The target was immunity protein 22 of a polymorphic toxin system from Burkholderiaceae.

Target sequence: MGHMHKDLKVSAWIGKFSGAHDLIHYVETGYDPSGNSTNQFWSEIGISWFDDDFREASILSSGNDTLADELQEFSYGETFADELFRRLTQMRQPGMDGLILLYDFDYPNVGGQRLRSRVAFVGTFDYRK

Starting nanobody sequence: EVQLVESGGGLVQPGGSLRLSCAASGFYFGLYAMGWFRQAPGQEREFVAAIGSTGRRTDYSDSAEGRFTISRDNAKNTVYLQMNSLKPEDTGVYFCARRRLIRRDEENIVWGQGTQVTVSS

Folding the sequences together gives this model.
């Protein structure tokens, strides 16, 4: 893994997607004609690989009315949802409904993400099992 | 609505094989880990196997390791459990499970209806 792996850290991104199918294509691993793996999300946040078995992604309801409840439904979400909620309500724009979480990952370089990425980095949070 | 529909259970003699299938709908299958659990009468559900969203990582209970193989076909929204060398203690209802992560301590699990497996002479 080309970036810091850190137990009990979860890193979060939010972005605009036309629905879950669009989000799936953004985060899924594909392969080019030469057999090398490709992943649009990795490319845009500046990492070369991540174990997708530690990734969660979901389309949230529009707006913030049910956001707190939705965040608690992610793995171990009750232990980090309050802080993630606060960060999202400060920065979330209309249409930012696609949430991506990378578990056991402390995103080491916020400045490495592309300016024209489909996602904005929300933060890295402590979680508990 | 999320639906998990198991099939492939049945009656089999000790040493036999069965292949369970679980058809998934109502959610984006490729974003989730999946698993199999089983429950004998009067017992708690117990973990059997799990597979990550990509199919690259698997985990097995001690009793399943070496005899059972979990796999998935994301194009068909289906997860499988190939069960070989079946023993009477494998008897129970087998449940497909949707999970967010492969870890055994995952608590956010959605269950199927179950399929009966009976291993007896």
């Amino acid at each position: 893994m080309g970036h810091m792996h850190k137990d009990l850290k979860v890193s979060a991104w939010i972005g605009k997607f036309s629905g879950a199918h669009d989000l799936i294509h953004y985060v899924e691993t594909g392969y080019d004609p030469s057999g090398n793996s490709t992943n649009q999300f990795w490319s845009e946040i500046g990492i070369s690989w991540f174990d997708d078995d530690f990734r969660e992604a979901s389309i949230l309801s529009s707006g913030n009315d049910t956001l707190a409840d939705e965040l608690q439904e992610f793995s171990y979400g009750e232990t980090f949802a309050d802080e993630l909620f606060r960060r999202l309500t400060q920065m979330r724009q209309p249409g930012m409904d696609g949430l991506i979480l990378l578990y056991d990952f402390d995103y080491p370089n916020v400045g490495g993400q592309r300016l024209r990425s489909r996602v904005a980095f929300v933060g890295t949070f402590d979680y508990r099992k | 609505e999320v639906q998990l529909v198991e099939s492939g259970g049945g009656l089999v003699q000790p040493g036999g094989s069965l292949r369970l299938s679980c058809a998934a709908s109502g959610f984006y299958f490729g974003l989730y880990a999946m698993g199999w659990f089983r429950q004998a009468p009067g017992q708690e559900r117990e973990f059997v196997a799990a597979i990550g969203s990509t199919g690259r990582r698997t985990d097995y209970s001690d009793s399943a390791e070496g005899r059972f193989t979990i796999s998935r076909d994301n194009a068909k929204n289906t997860v499988y459990l190939q069960m070989n060398s079946l023993k009477p203690e494998d008897t129970g209802v087998y449940f497909c499970a949707r999970r967010r992560l492969i870890r055994r301590d995952e608590e956010n699990i959605v269950w199927g209806q179950g399929t009966q497996v009976t291993v007896s002479s």

Every structure and binding outcome here was a prediction from a modeled interface, not a measurement.

## Round 1: Position 103

We began in the binder's CDR3 with p.Arg103Phe, numbering straight along each chain instead of by an antibody scheme. The arginine had formed a salt bridge with target Asp104, hydrogen-bonded to Tyr127, and rested against Phe54 and the like-charged Lys129.

The ranking hardly moved, so the starting design remained the parent sequence, our best so far. Phenylalanine kept only the Phe54 contact. Relief from charge repulsion may have offset the lost polar bonds.

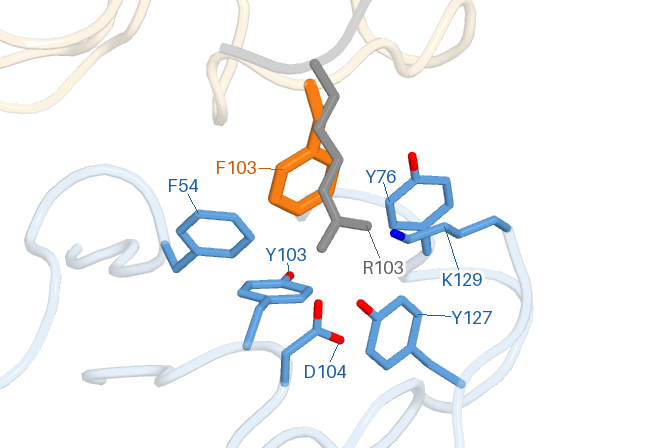
Binder p.Arg103Phe is shown with the old side chain gray, the new one orange, and target residues including Phe54, Asp104 and Lys129 blue. Here and below, any dashes link polar atoms that lie close in one sampled model; the text goes by what most predictions agree on, which may be fewer bonds.

## Round 2: Positions 101 and 102

Next came p.Leu101Ile + p.Ile102Leu in CDR3. Leu101 had nestled against target Phe54, Glu56 and Ser75, while Ile102 only grazed target Asp53.

Predicted affinity decreased, and the pair was dropped. No reliable pose emerged. Side-chain shape may have mattered, but neither substitution could be blamed alone.

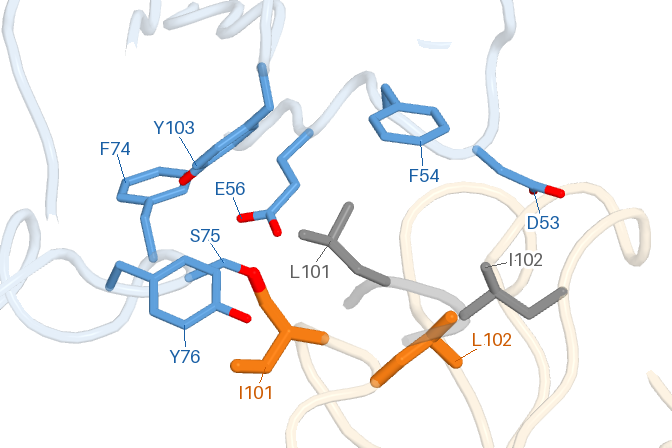
Binder p.Leu101Ile + p.Ile102Leu appears with target Asp53, Phe54, Glu56 and Ser75.

## Round 3: Position 105

With p.Asp105Trp, a bulky ring replaced a CDR3 aspartate that had hydrogen-bonded to target Tyr76.

The variant ranked lower and was set aside. It could not be placed with confidence, so a lost bond or crowding remained only a guess.

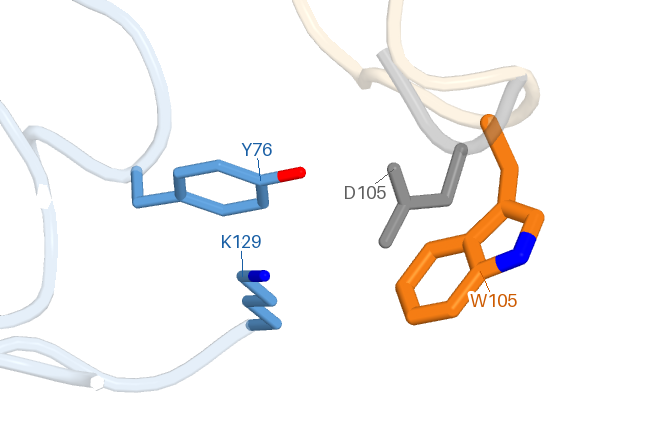
Binder p.Asp105Trp is drawn with target Tyr76 and Lys129.

## Round 4: Position 103

Then p.Arg103Val took us back to the CDR3 arginine that touched target Phe54, Asp104, Tyr127 and Lys129.

Valine ranked below the parent sequence, and arginine stayed. There was no dependable structure to inspect, but perhaps a short, branched residue lacked the reach that arginine and phenylalanine shared.

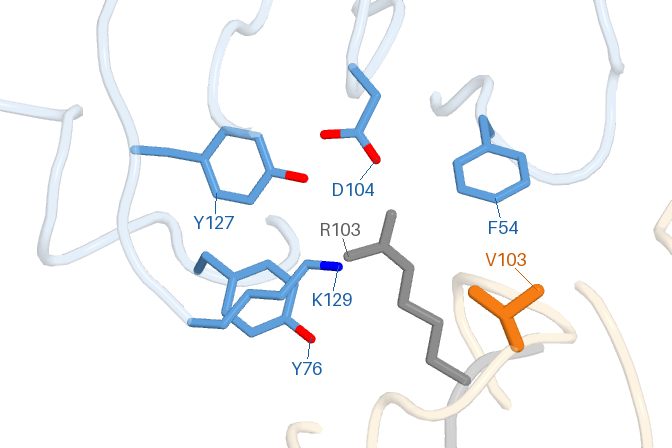
Target Phe54, Asp104, Tyr127 and Lys129 accompany binder p.Arg103Val.

## Round 5: Positions 56 and 100

The pair p.Arg56Lys + p.Arg100Asn involved two binder loops. In CDR2, Arg56 had brushed target Asp52. In CDR3, Arg100 had lain against target Glu56 and Phe74, with a salt bridge to Glu56 and a hydrogen bond to the Glu73 backbone.

Predicted affinity fell, and neither was kept. The pose was uncertain. Shortening the better-connected Arg100 seemed the likelier cause, though this round did not isolate it.

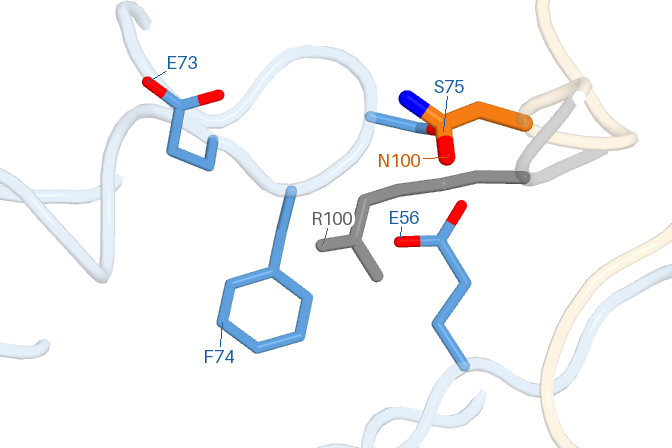
Binder p.Arg100Asn is shown with target Glu56, Glu73 and Phe74.

## Round 6: Position 53

Over in CDR2, p.Ser53Ile changed a serine whose backbone had hydrogen-bonded to target Asp53.

This design ranked higher and became the parent sequence. Isoleucine kept the same bond. Elsewhere, binder Arg100 switched its hydrogen bond from the backbone of target Glu73 to that of Ala57, and binder Arg103 let go of target Phe54 and Asp104. The nanobody may have settled differently, but the contacts offered no clear explanation.

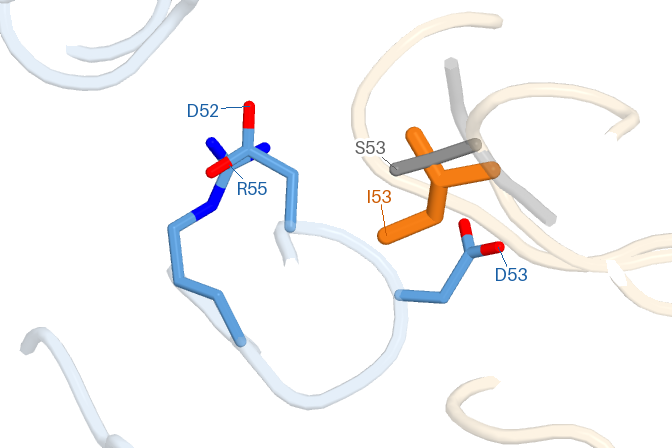
Binder p.Ser53Ile appears with target Asp52, Asp53 and Arg55.

## Round 7: Positions 30 and 107

With p.Gly30Arg + p.Glu107Arg, the binder became more positive. Gly30 in CDR1 had skimmed target Arg55. Glu107 in CDR3, near target Glu78 at the start, by now had no lasting partner.

Predicted affinity increased sharply, and both were carried forward. Arg30 formed a salt bridge with target Glu28, and Arg107 with target Glu78. Matching these acidic sites probably explained the gain, although each arginine's share was unknown.

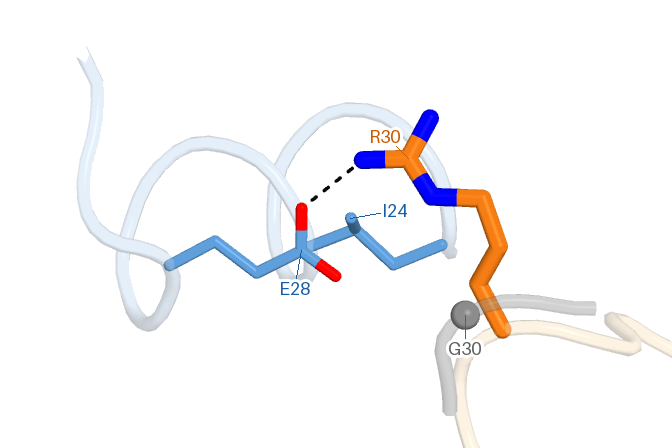
Binder p.Gly30Arg is drawn with target Ile24 and Glu28.

## Round 8: Positions 101 and 103

Back in CDR3 came p.Leu101Val + p.Arg103Phe. Leu101 had touched target Phe54, Glu56, Ser75 and Tyr103, its backbone hydrogen-bonding to Ser75. Binder Arg103 had by then settled against target Tyr76.

The result was roughly a tie, and the parent sequence stood. Valine touched Phe54 and Glu56, moving its backbone bond to Glu56, while phenylalanine scarcely reached Tyr76. Binder Arg57 gained a backbone bond to target Asp53 and binder Asp105 engaged Tyr76, but binder Arg100 lost its bond to target Ala57. Gains and losses apparently balanced.

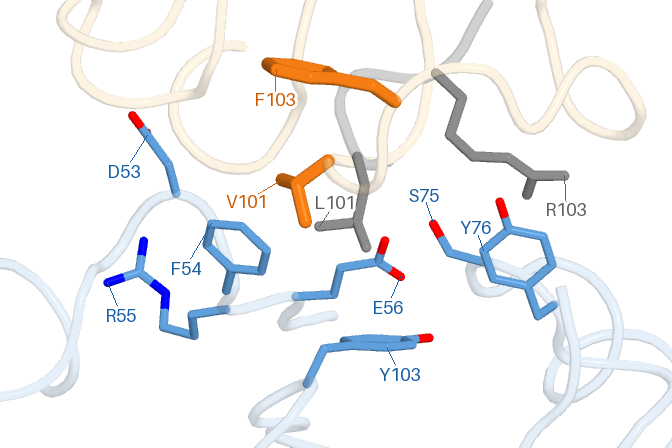
Target Phe54, Glu56, Ser75 and Tyr76 are shown with binder p.Leu101Val + p.Arg103Phe.

## Round 9: Positions 31 and 106

The next pair was p.Leu31Phe + p.Glu106Thr. Leu31 in CDR1 had leaned on target Ile24, while Glu106 in CDR3 had no stable contact in this parent sequence.

Predicted affinity rose, and both were adopted. The phenylalanine reached Ala20, Leu23 and Ile24 on a target helix and Ala57 on a strand, whereas Thr106 found no regular partner. Binder Thr54 also met target Asp52, and the backbone of binder Arg57 bonded to target Asp53. Fuller coverage of a hydrophobic patch was a plausible reason, though removing a negative charge could also have helped.

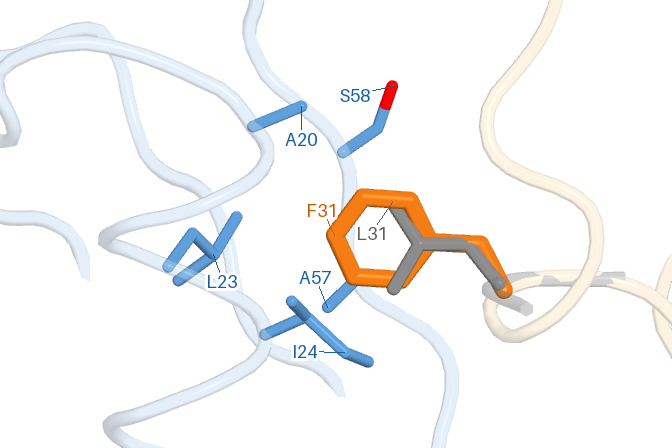
Binder p.Leu31Phe appears with target Ala20, Leu23, Ile24 and Ala57.

## Round 10: Position 109

The substitution p.Ile109Ala trimmed a CDR3 residue that had made no sustained contact with the target.

It ranked higher and entered the parent sequence. Alanine made none either, so contacts did not explain the result. An indirect effect on loop shape was possible.

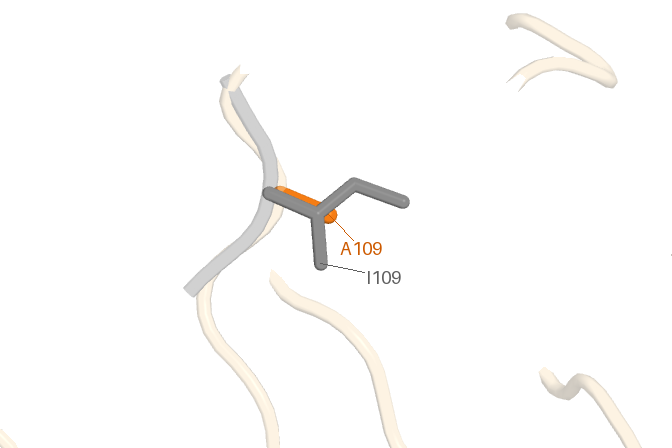
Binder p.Ile109Ala is shown with no target residue near enough to draw.

## Round 11: Position 57

In CDR2, p.Arg57Tyr replaced an arginine that had formed a salt bridge with target Asp51, lain along Asp53 and Phe54, and bonded to Asp53 through its backbone.

Predicted affinity decreased, so arginine was retained. Tyrosine merely rested against Asp53, suggesting that this acidic loop preferred a flexible, positive side chain to a neutral ring.

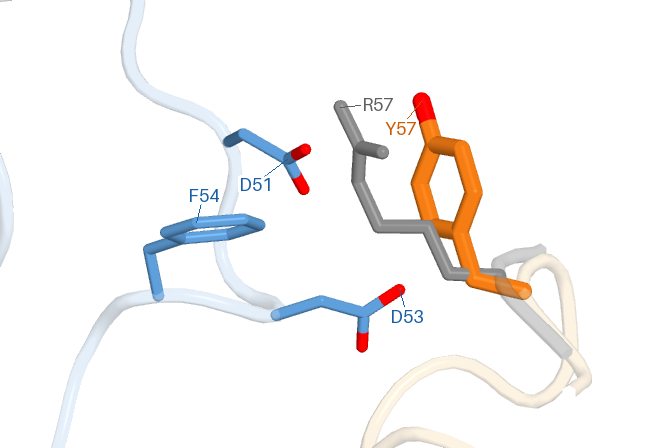
Binder p.Arg57Tyr is drawn with target Asp51, Asp53 and Phe54.

## Round 12: Positions 53 and 107

Then came p.Ile53Trp + p.Arg107Lys. Ile53 in CDR2 had held its backbone bond to target Asp53, and Arg107 in CDR3 had pressed against target Glu78 in a salt bridge.

The pair ranked far lower and was discarded. Tryptophan kept the Asp53 bond, touched target Asp52 and Arg55, and bonded to the Asp52 backbone. Lysine still touched Glu78, but without the bridge. Binder Thr54 lost Asp52, and binder Arg100 traded bonds to target Ala57 and Ser58 for one to Glu73. The missing bridge, displacement by the large ring, or both might have been responsible.

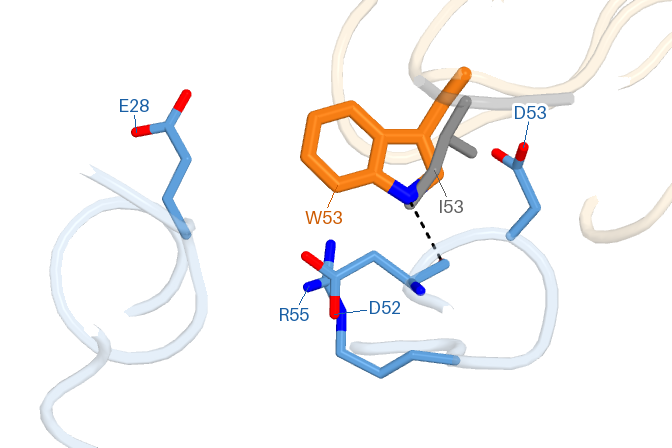
Target Asp52, Asp53 and Arg55 accompany binder p.Ile53Trp.

## Round 13: Position 101

This time p.Leu101Val came alone. The CDR3 leucine had still sat among target Phe54, Glu56, Ser75 and Tyr103, with its backbone bonded to Ser75.

Predicted affinity decreased steeply, and leucine stayed. Valine touched only Ser75, and binder Arg103 lost target Tyr76. Valine was probably too short to fill the site. Its tolerance in round 8 may have depended on the accompanying phenylalanine or the earlier parent sequence.

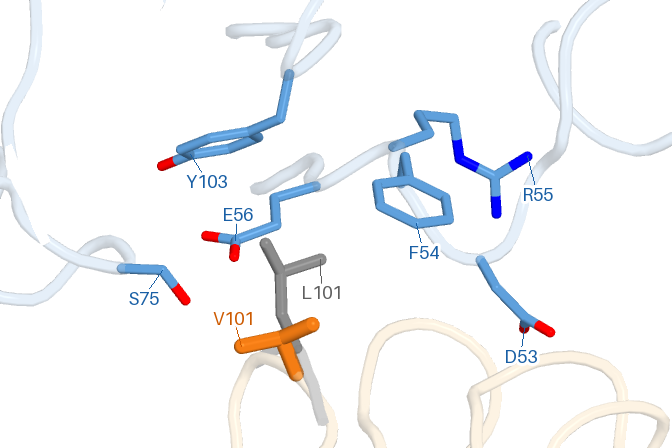
Binder p.Leu101Val appears with target Phe54, Glu56, Ser75 and Tyr103.

## Round 14: Position 101

With p.Leu101Trp, the same leucine, holding the same contacts, gave way to a larger residue.

Tryptophan ranked far below the parent sequence and was not kept. It reached target Phe54, Ser75 and Tyr76, but gave up Glu56, Tyr103 and the backbone bond. The site seemed to need a particular shape more than hydrophobic bulk.

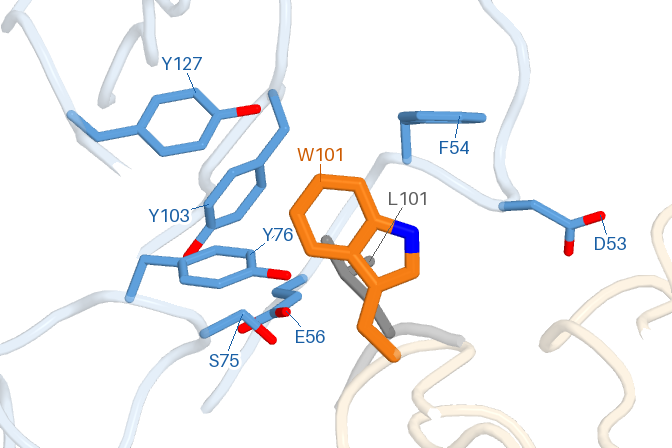
Binder p.Leu101Trp is shown with target Phe54, Ser75, Tyr76 and Tyr103.

## Round 15: Position 100

Next door, p.Arg100Ile replaced the CDR3 arginine that had touched target Glu56 and Phe74 and hydrogen-bonded to Ser58 and the Ala57 backbone.

A large decrease in predicted affinity left the parent sequence in place. Isoleucine retained only Glu56, and binder Phe31 lost target Ala20. The position probably needed both length and hydrogen-bond donors, consistent with the asparagine variant in round 5.

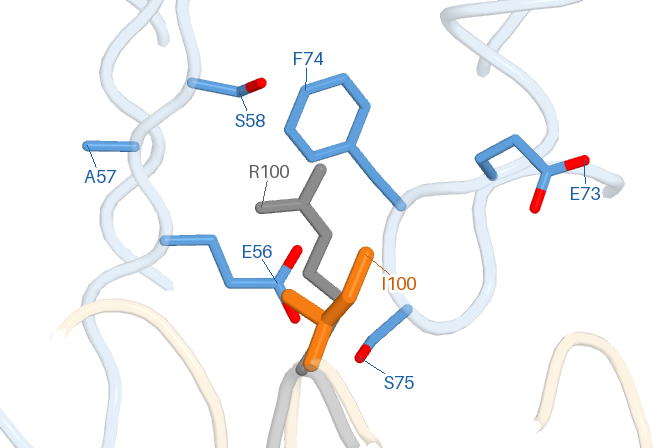
Binder p.Arg100Ile is drawn with target Glu56, Ala57, Ser58 and Phe74.

## Round 16: Position 55

In CDR2, p.Gly55Asp added a side chain where glycine had made glancing contact with target Asp53.

The variant ranked lower, and glycine remained. Aspartate found no consistent partner, and binder Arg57 lost its backbone bond to Asp53. Repulsion from the acidic loop, or loss of glycine's flexibility, could have accounted for that.

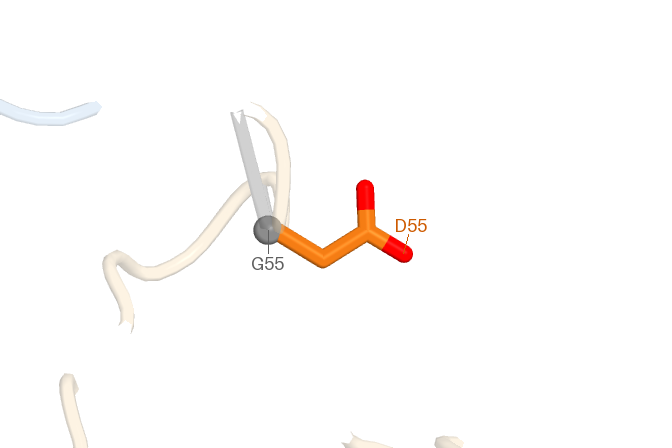
Binder p.Gly55Asp appears with no target residue within drawing range.

## What the predictions favored

The best design overall came from round 10 and ranked far higher than the start. It carried p.Gly30Arg + p.Leu31Phe + p.Ser53Ile + p.Glu106Thr + p.Glu107Arg + p.Ile109Ala.

Final sequence: EVQLVESGGGLVQPGGSLRLSCAASGFYFRFYAMGWFRQAPGQEREFVAAIGITGRRTDYSDSAEGRFTISRDNAKNTVYLQMNSLKPEDTGVYFCARRRLIRRDTRNAVWGQGTQVTVSS

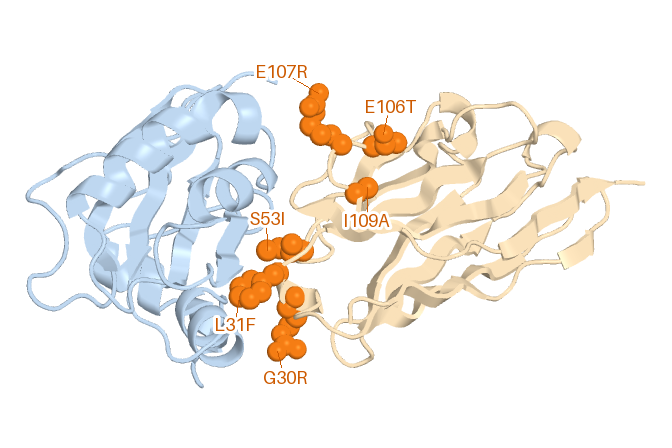
The whole final complex shows the target in pale blue, the binder in pale orange, and side chains differing from the start as orange spheres.

So what did this target want? The predictions favored arginines facing its acidic residues, with binder Arg30 at target Glu28, Arg57 at Asp51, and Arg107 at Glu78. They also favored binder Arg100 reaching the target strand to bond with Ala57 and Ser58.

Shape counted alongside charge. The preferred binder laid an aromatic Phe31 across the target's helix patch, with Tyr28 nearby, and fitted Leu101 against target Phe54 and Tyr103. Binder Ile53 and Thr54 held target Asp53, while binder Arg103 met target Tyr76. A small alanine was favored at binder position 109 without any direct partner.

The predictions argued against shorter, neutral residues at binder position 100, departures from leucine at 101, tyrosine at 57, valine at 103, tryptophan at 105, and tryptophan at 53 combined with lysine at 107. They also disfavored aspartate at binder position 55, beside a target loop that was already acidic.